Designing a minibinder against a phage ABA sandwich protein

The surface covered by the binder is a stretch of beta sheet, with a neighbouring loop and the edge of a helix, on a phage ABA sandwich domain-containing protein. It mixes hydrophobic side chains with charges of both signs. All structures and binding outcomes here are computed, judged from predicted models of the interface rather than measured.

Target sequence: MTDRELLELAAKAAGIEVWPGIGVQSHMLFTRSAKSGYDGRVTGVEWNPLTDDGDALRLAVALRMEIDHNHPSDETPWVSVRAHPMRMCAVEDFEDECQRTAATRHAIVRTAAAIGETMQ

Starting binder, 67 residues: MAKEIIDLAVRLVEEGKKEEATEILRAAVRAGIINSPIHFGEIEDSSILHFLARVYEDTKKEIKEAQ

Predicted complex (target, then binder):
């Protein structure tokens, strides 16, 4: 599954309106800015919880996700994420602690995407 | 049922029998009995959840790579 497909499913799960960019931005997804709609115009900002901490946190909050981390005595570092309403989960293993934040964003998005796949 | 297999696998891990839990879970995944992450979300212990979910993900990856 591509990152684009994951992001579209994750947005679907959370009820977040997204649309693709135009031209050189066609690989990006956009969502409504807080200032959109003042004059009937839609102003977009990029939406990407794989790369943006704020987008990831808001996604996790929207779906009431539980985020758990390995015990310090575990031989390999990992993070797990689950969403209470659907009991969906995703786990990510990594090698260095510097990867933990990105692994957490990835697990959040994968959990949300799994929920989105059930929504037909 | 998938729940009964998951419950058994959890008990085996709690008893320190991770190899047996792995074998049972892999067989269930290959047979299509366990086909969704939803089966693991009710596991209360996050370390056990992580272990079993990893076995699931690795098995699914092996199946895809064999095709």
């Amino acid at each position: 599954m591509t990152d684009r497909e994951l992001l579209e499913l994750a947005a679907k799960a959370a009820g977040i309106e997204v649309w693709p960019g135009i031209g050189v931005q066609s690989h990006m997804l956009f969502t409504r800015s807080a200032k959109s709609g003042y004059d009937g115009r839609v102003t977009g900002v990029e939406w990407n919880p794989l790369t943006d901490d704020g987008d990831a946190l808001r996604l996790a909050v929207a779906l009431r996700m539980e985020i758990d981390h390995n015990h310090p005595s575990d031989e390999t570092p990992w993070v797990s994420v689950r969403a209470h309403p659907m009991r969906m989960c995703a786990v990510e293993d990594f090698e260095d602690e510097c990867q933990r934040t990105a692994a957490t964003r990835h697990a959040i998005v994968r959990t949300a995407a799994a929920i989105g796949e059930t929504m037909q | 049922m998938a729940k009964e297999i998951i419950d058994l696998a959890v008990r085996l891990v709690e008893e320190g029998k991770k190899e047996e839990a792995t074998e049972i879970l892999r067989a269930a995944v290959r047979a299509g009995i366990i086909n969704s992450p939803i089966h693991f979300g009710e596991i209360e212990d996050s370390s056990i959840l992580h272990f079993l979910a990893r076995v699931y993900e690795d098995t699914k990856k092996e199946i895809k790579e064999a095709q």

Each variant adds binder mutations to the parent sequence, the best design up to that point.

What does I43K do in a binder loop?

Result: The variant ranks worse and is dropped. Neither it nor the starting binder settles into a reliable modelled position on the target, so contacts cannot explain the difference.

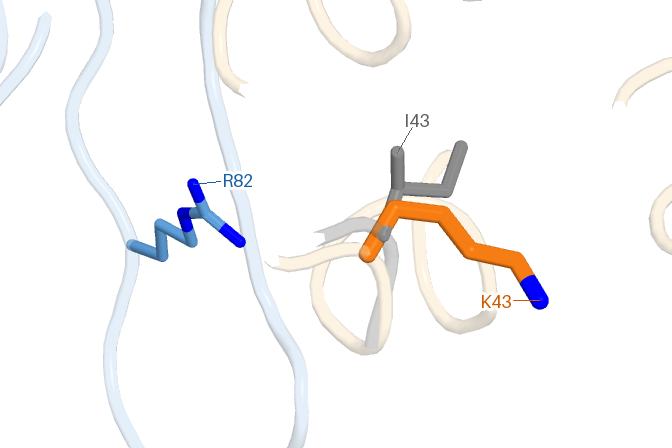
I43K near target Arg82, with the old side chain gray, the new one orange and target residues blue. Only one of the repeated predictions is pictured each time, with dashes for its possible hydrogen bonds; a bond that most other predictions lack is treated as absent in the text.

How does A53L, in the binder's fourth helix, fare?

Result: Computed binding goes up, and this becomes the parent sequence. The binder now docks convincingly, with Leu53 against target Cys89, Ala90 and Val91. Leucine probably reaches a hydrophobic patch that alanine is too short to cover.

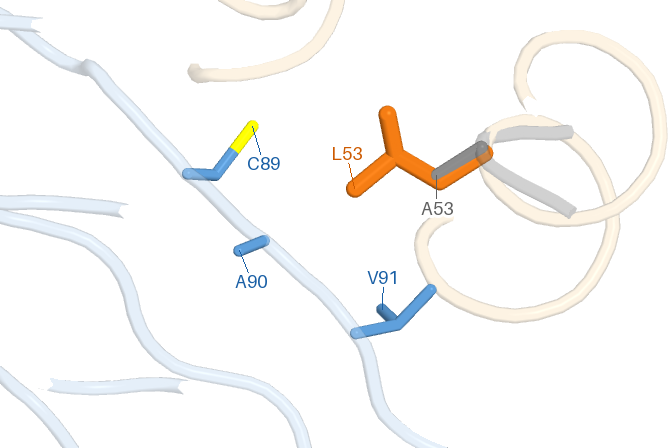
A53L beside target Cys89, Ala90 and Val91.

What happens with E42D+S46V?

Result: The variant is predicted to bind more tightly, and both mutations are kept. In the binder loop, Asp42 retains glutamate's salt bridge to target Arg87, though not its packing. On the fourth helix, Val46 gives up serine's hydrogen bond to target Asp68 but rests against both Asp68 and Trp78. Covering that aromatic ring may help, although neither mutation is tested alone.

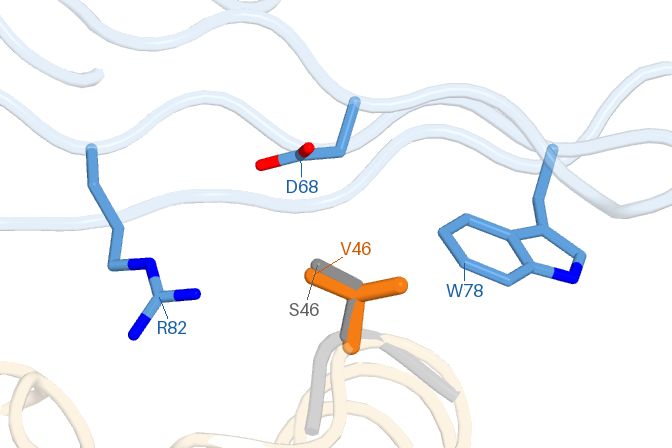
S46V with target Asp68, Trp78 and Arg82.

What about P37Q+V46A?

Result: Computed binding falls sharply, and the parent sequence stays. Pro37, in the binder's third helix, lies against target Met88 and Cys89, while Val46 covers Asp68 and Trp78. Losing nonpolar surface at either site could be why the variant no longer docks reliably.

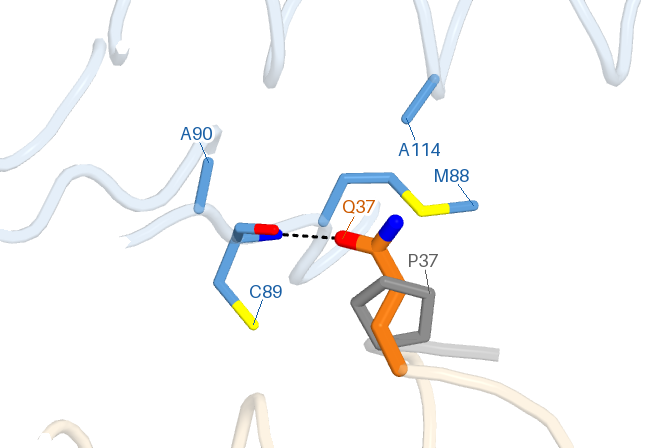
P37Q near target Met88, Cys89 and Ala90.

How does D42M+R54P+E57T compare?

Result: It ranks far worse and is discarded, with no dependable model of the complex. The parent's Asp42, Arg54 and Glu57 form salt bridges with target Arg87, Asp93 and Arg110, respectively, and every replacement is uncharged. Proline may also disrupt the fourth helix.

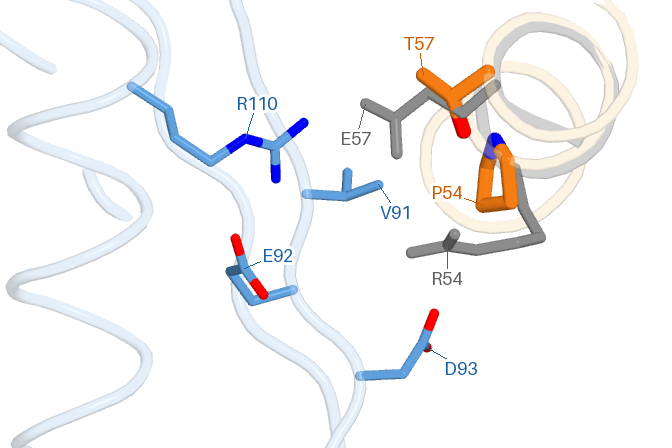
R54P and E57T, laid onto the parent's pose, near target Asp93 and Arg110.

What follows from H50R+R54Q+E57Q?

Result: Much weaker binding is predicted, the binder's placement becomes uncertain, and the variant is dropped. In the parent, His50 sits against target Trp78 and Val91 and hydrogen-bonds to Asp93, a dual role arginine may fill poorly. The glutamines suit a helix but cannot form the salt bridges to Asp93 and Arg110.

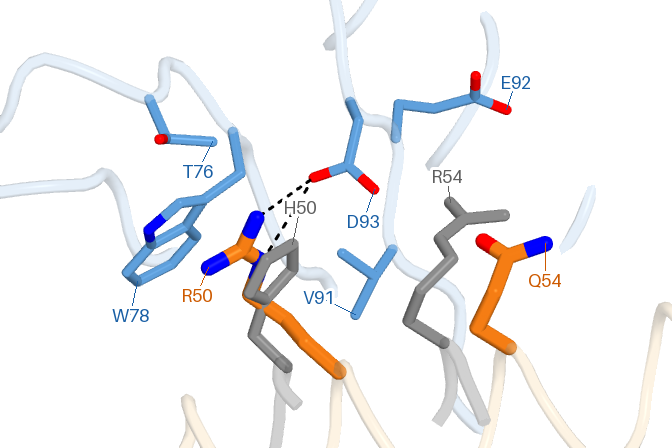
H50R and R54Q near target Trp78, Val91 and Asp93.

What is the effect of G41I, in the binder's third helix?

Result: Computed binding goes down, so glycine stays. Gly41 makes backbone hydrogen bonds with target Arg82 and Arg87. Ile41 touches both but keeps only the bond to Arg82, and binder Ile38 shifts from target Met86 to Arg87. A side chain here seems to obstruct close backbone approach.

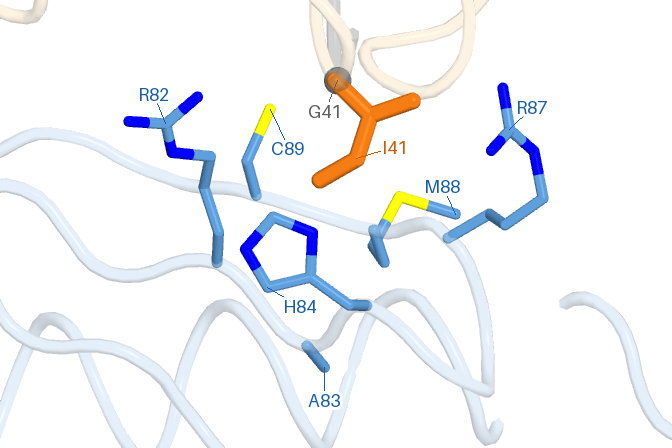
G41I among target Arg82, Arg87, Met88 and Cys89.

How does I38R+E44A+R54K perform?

Result: This variant ranks better and becomes the parent sequence. Arg38 extends isoleucine's contact with target Met86 to Met88. Lys54 preserves the salt bridge to target Asp93 and adds packing against it and Val91. Ala44, like the glutamate before it, only grazes target Arg82. Broader packing is a plausible cause, shared in unknown proportions.

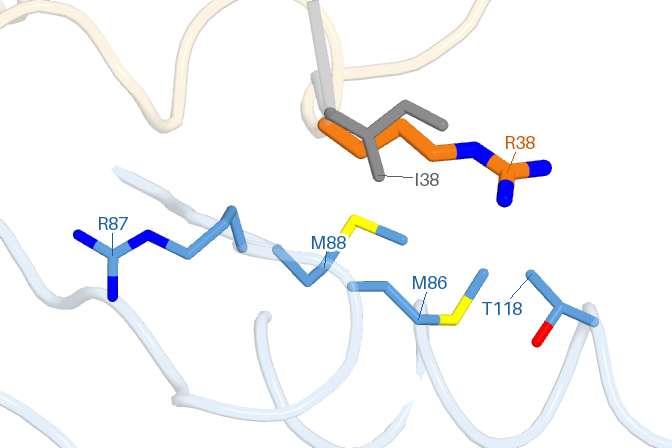
I38R beside target Met86, Arg87 and Met88.

What comes of E14K+Y56F+K60Q?

Result: Computed binding is about the same, and the parent sequence is retained. These positions, in the binder's first and fourth helices, make no lasting contact with the target before or after.

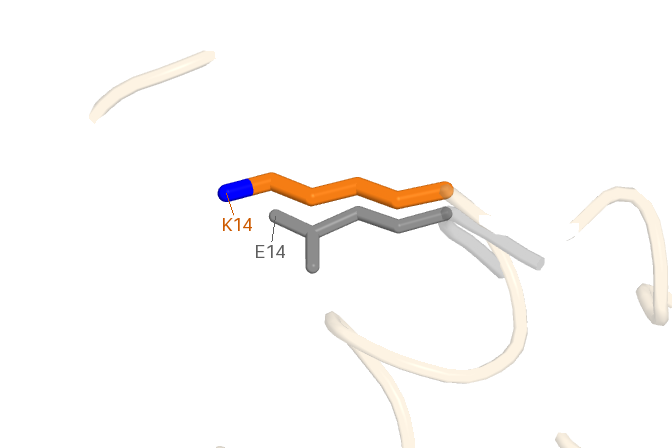
E14K, with no target residue close enough to be drawn.

And R38K+V46I?

Result: The ranking hardly moves, so neither mutation is adopted. Lys38 touches target Met86 and Met88 as arginine does, and Ile46 meets Asp68 and Trp78 as valine does. Both swaps conserve the side chain's chemistry, which probably explains the tie.

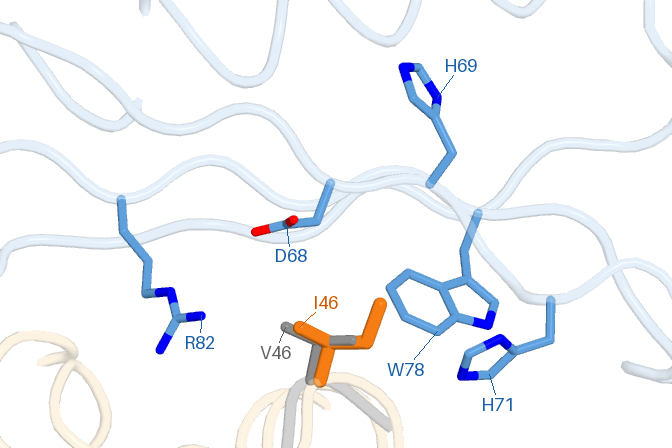
V46I near target Asp68, Trp78 and Arg82.

Where does R38L+L53N+E57Y lead?

Result: The variant is predicted to bind far more weakly and is set aside, lacking a credible docked position. Asn53 puts a polar amide where leucine covers target Cys89, Ala90 and Val91, and Tyr57 cannot replace the salt bridge to Arg110. Either could be responsible, as could Leu38, which replaces the arginine on target Met86 and Met88.

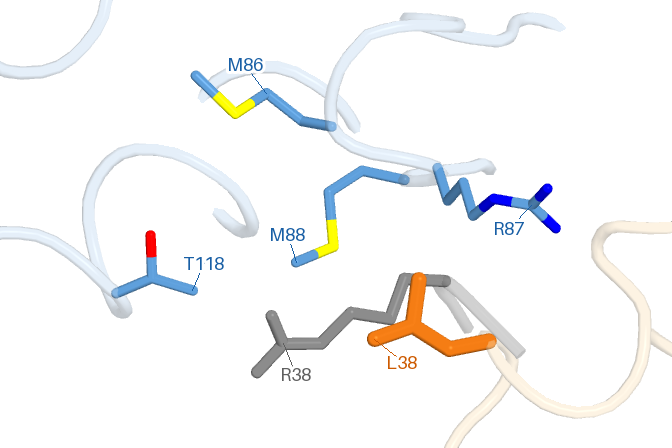
R38L near target Met86, Arg87 and Met88.

What does A9V+Y56F+T59E+K60Q bring?

Result: Computed binding rises, and all four mutations are carried forward. None of these residues in the first and fourth helices steadily touches the target, before or after, so contacts do not explain the gain. An effect on the binder's own fold is possible.

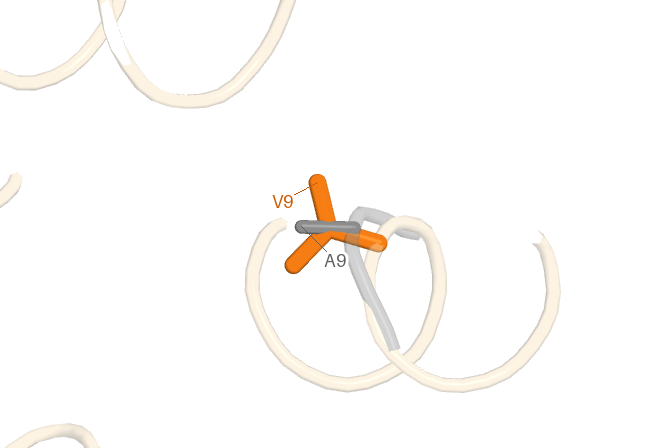
A9V, with no target residue near enough to appear.

How does R38Q+L53M turn out?

Result: Tighter binding is predicted, making this the parent sequence. Gln38 keeps arginine's contacts with target Met86 and Met88, without the charge. Met53 stays on Cys89 and Val91 but loses Ala90. Flexible methionine may fit better, or a neutral residue may suit the vicinity of target Arg87, but the contacts show no clear gain.

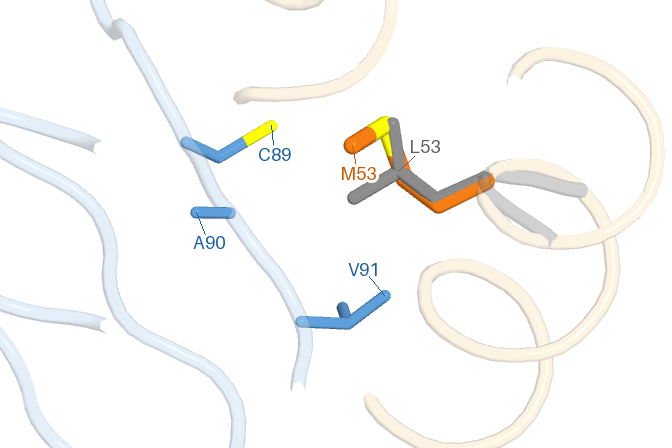
L53M against target Cys89, Ala90 and Val91.

What about Q38E+V46S?

Result: The variant ranks much worse and is rejected. Glu38 holds target Met88 but loses Met86, while binder Asp42 gains packing on Arg87. Ser46 still touches Asp68 and Trp78, though with less nonpolar surface than valine. Poorer coverage of the methionines or the tryptophan may account for the drop.

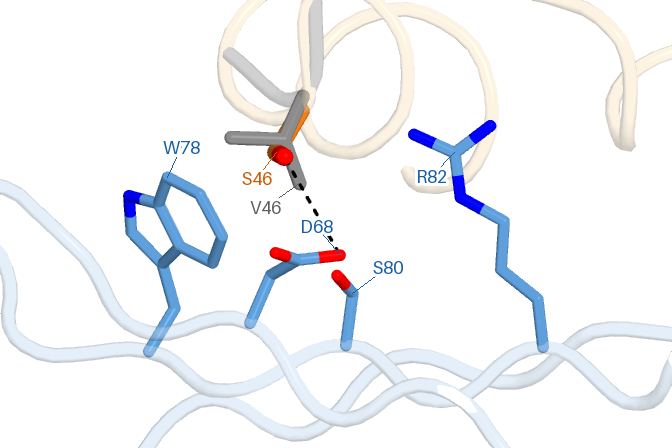
V46S with target Asp68, Trp78, Ser80 and Arg82.

What happens with P37H+D42L+E57R?

Result: Computed binding drops steeply, no reliable placement remains, and the parent sequence stands. His37 replaces the proline that fits against target Met88 and Cys89. Leu42 cannot pair with Arg87, and Arg57 turns an attraction to Arg110 into a likely repulsion.

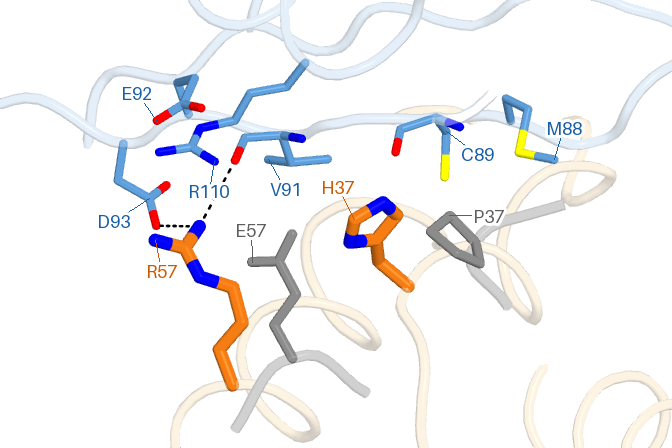
P37H and E57R near target Met88, Cys89 and Arg110.

How does G41A+A44S fare?

Result: It is predicted to bind more weakly and is not kept. Ala41 touches target Arg87 and Met88 and keeps the backbone hydrogen bond to Arg82 but, like Ile41, loses the one to Arg87. Binder Gln38 trades packing on Met86 for a hydrogen bond to its backbone. Ser44 only brushes Arg82, as alanine does, so crowding at position 41 is the likelier cause.

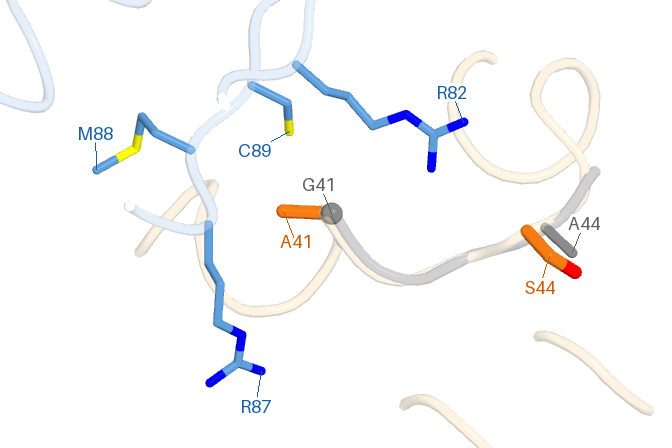
G41A and A44S near target Arg82, Arg87 and Met88.

What does M53W do?

Result: Computed binding goes down a long way, so methionine stays. Trp53 adds target Ala90 to the Cys89 and Val91 contacts, but binder Glu57 now lies near the like-charged target Asp93. The bulky ring may push the helix out of its preferred position.

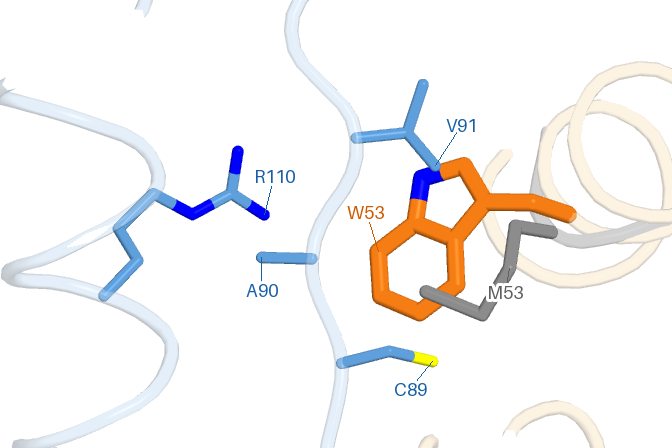
M53W with target Cys89, Ala90, Val91 and Arg110.

The best design overall is the parent sequence reached with R38Q+L53M. It ranks far better than the start and has a confidently predicted interface.

Final binder: MAKEIIDLVVRLVEEGKKEEATEILRAAVRAGIINSPQHFGDIADVSILHFLMKVFEDEQKEIKEAQ

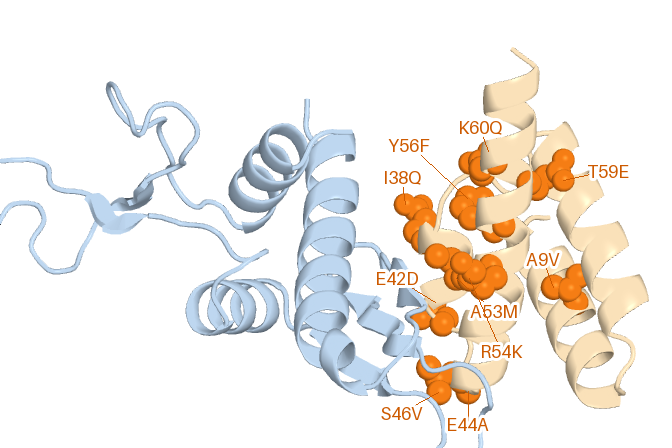
The final complex, with the target pale blue, the binder pale orange and side chains that differ from the start as orange spheres.

What does this target want from a binder?

The predictions favor a medium-sized hydrophobic residue, leucine or methionine, at binder position 53 over target Cys89 and Val91, and valine or isoleucine at 46 against Trp78. Binder His50 spans Trp78, Val91 and Asp93, and Leu49 leans on Arg82. Along the target's methionine loop, they favor Pro37 and a long polar residue such as glutamine at 38. Gly41 leaves room for backbone hydrogen bonds to target Arg82 and Arg87, with Ile43 adding another to Arg82.

Around this core, the models favor matched charges: an acid at binder position 42 for target Arg87, a base at 54 for Asp93 and an acid at 57 for Arg110. Those preferences, like the ones at 37, 38, 46 and 50, rest on combined mutations and are less certain individually. The predictions argue against a side chain at 41, lysine at 43, alanine or tryptophan at 53, small residues at 46, and removing or reversing the paired charges.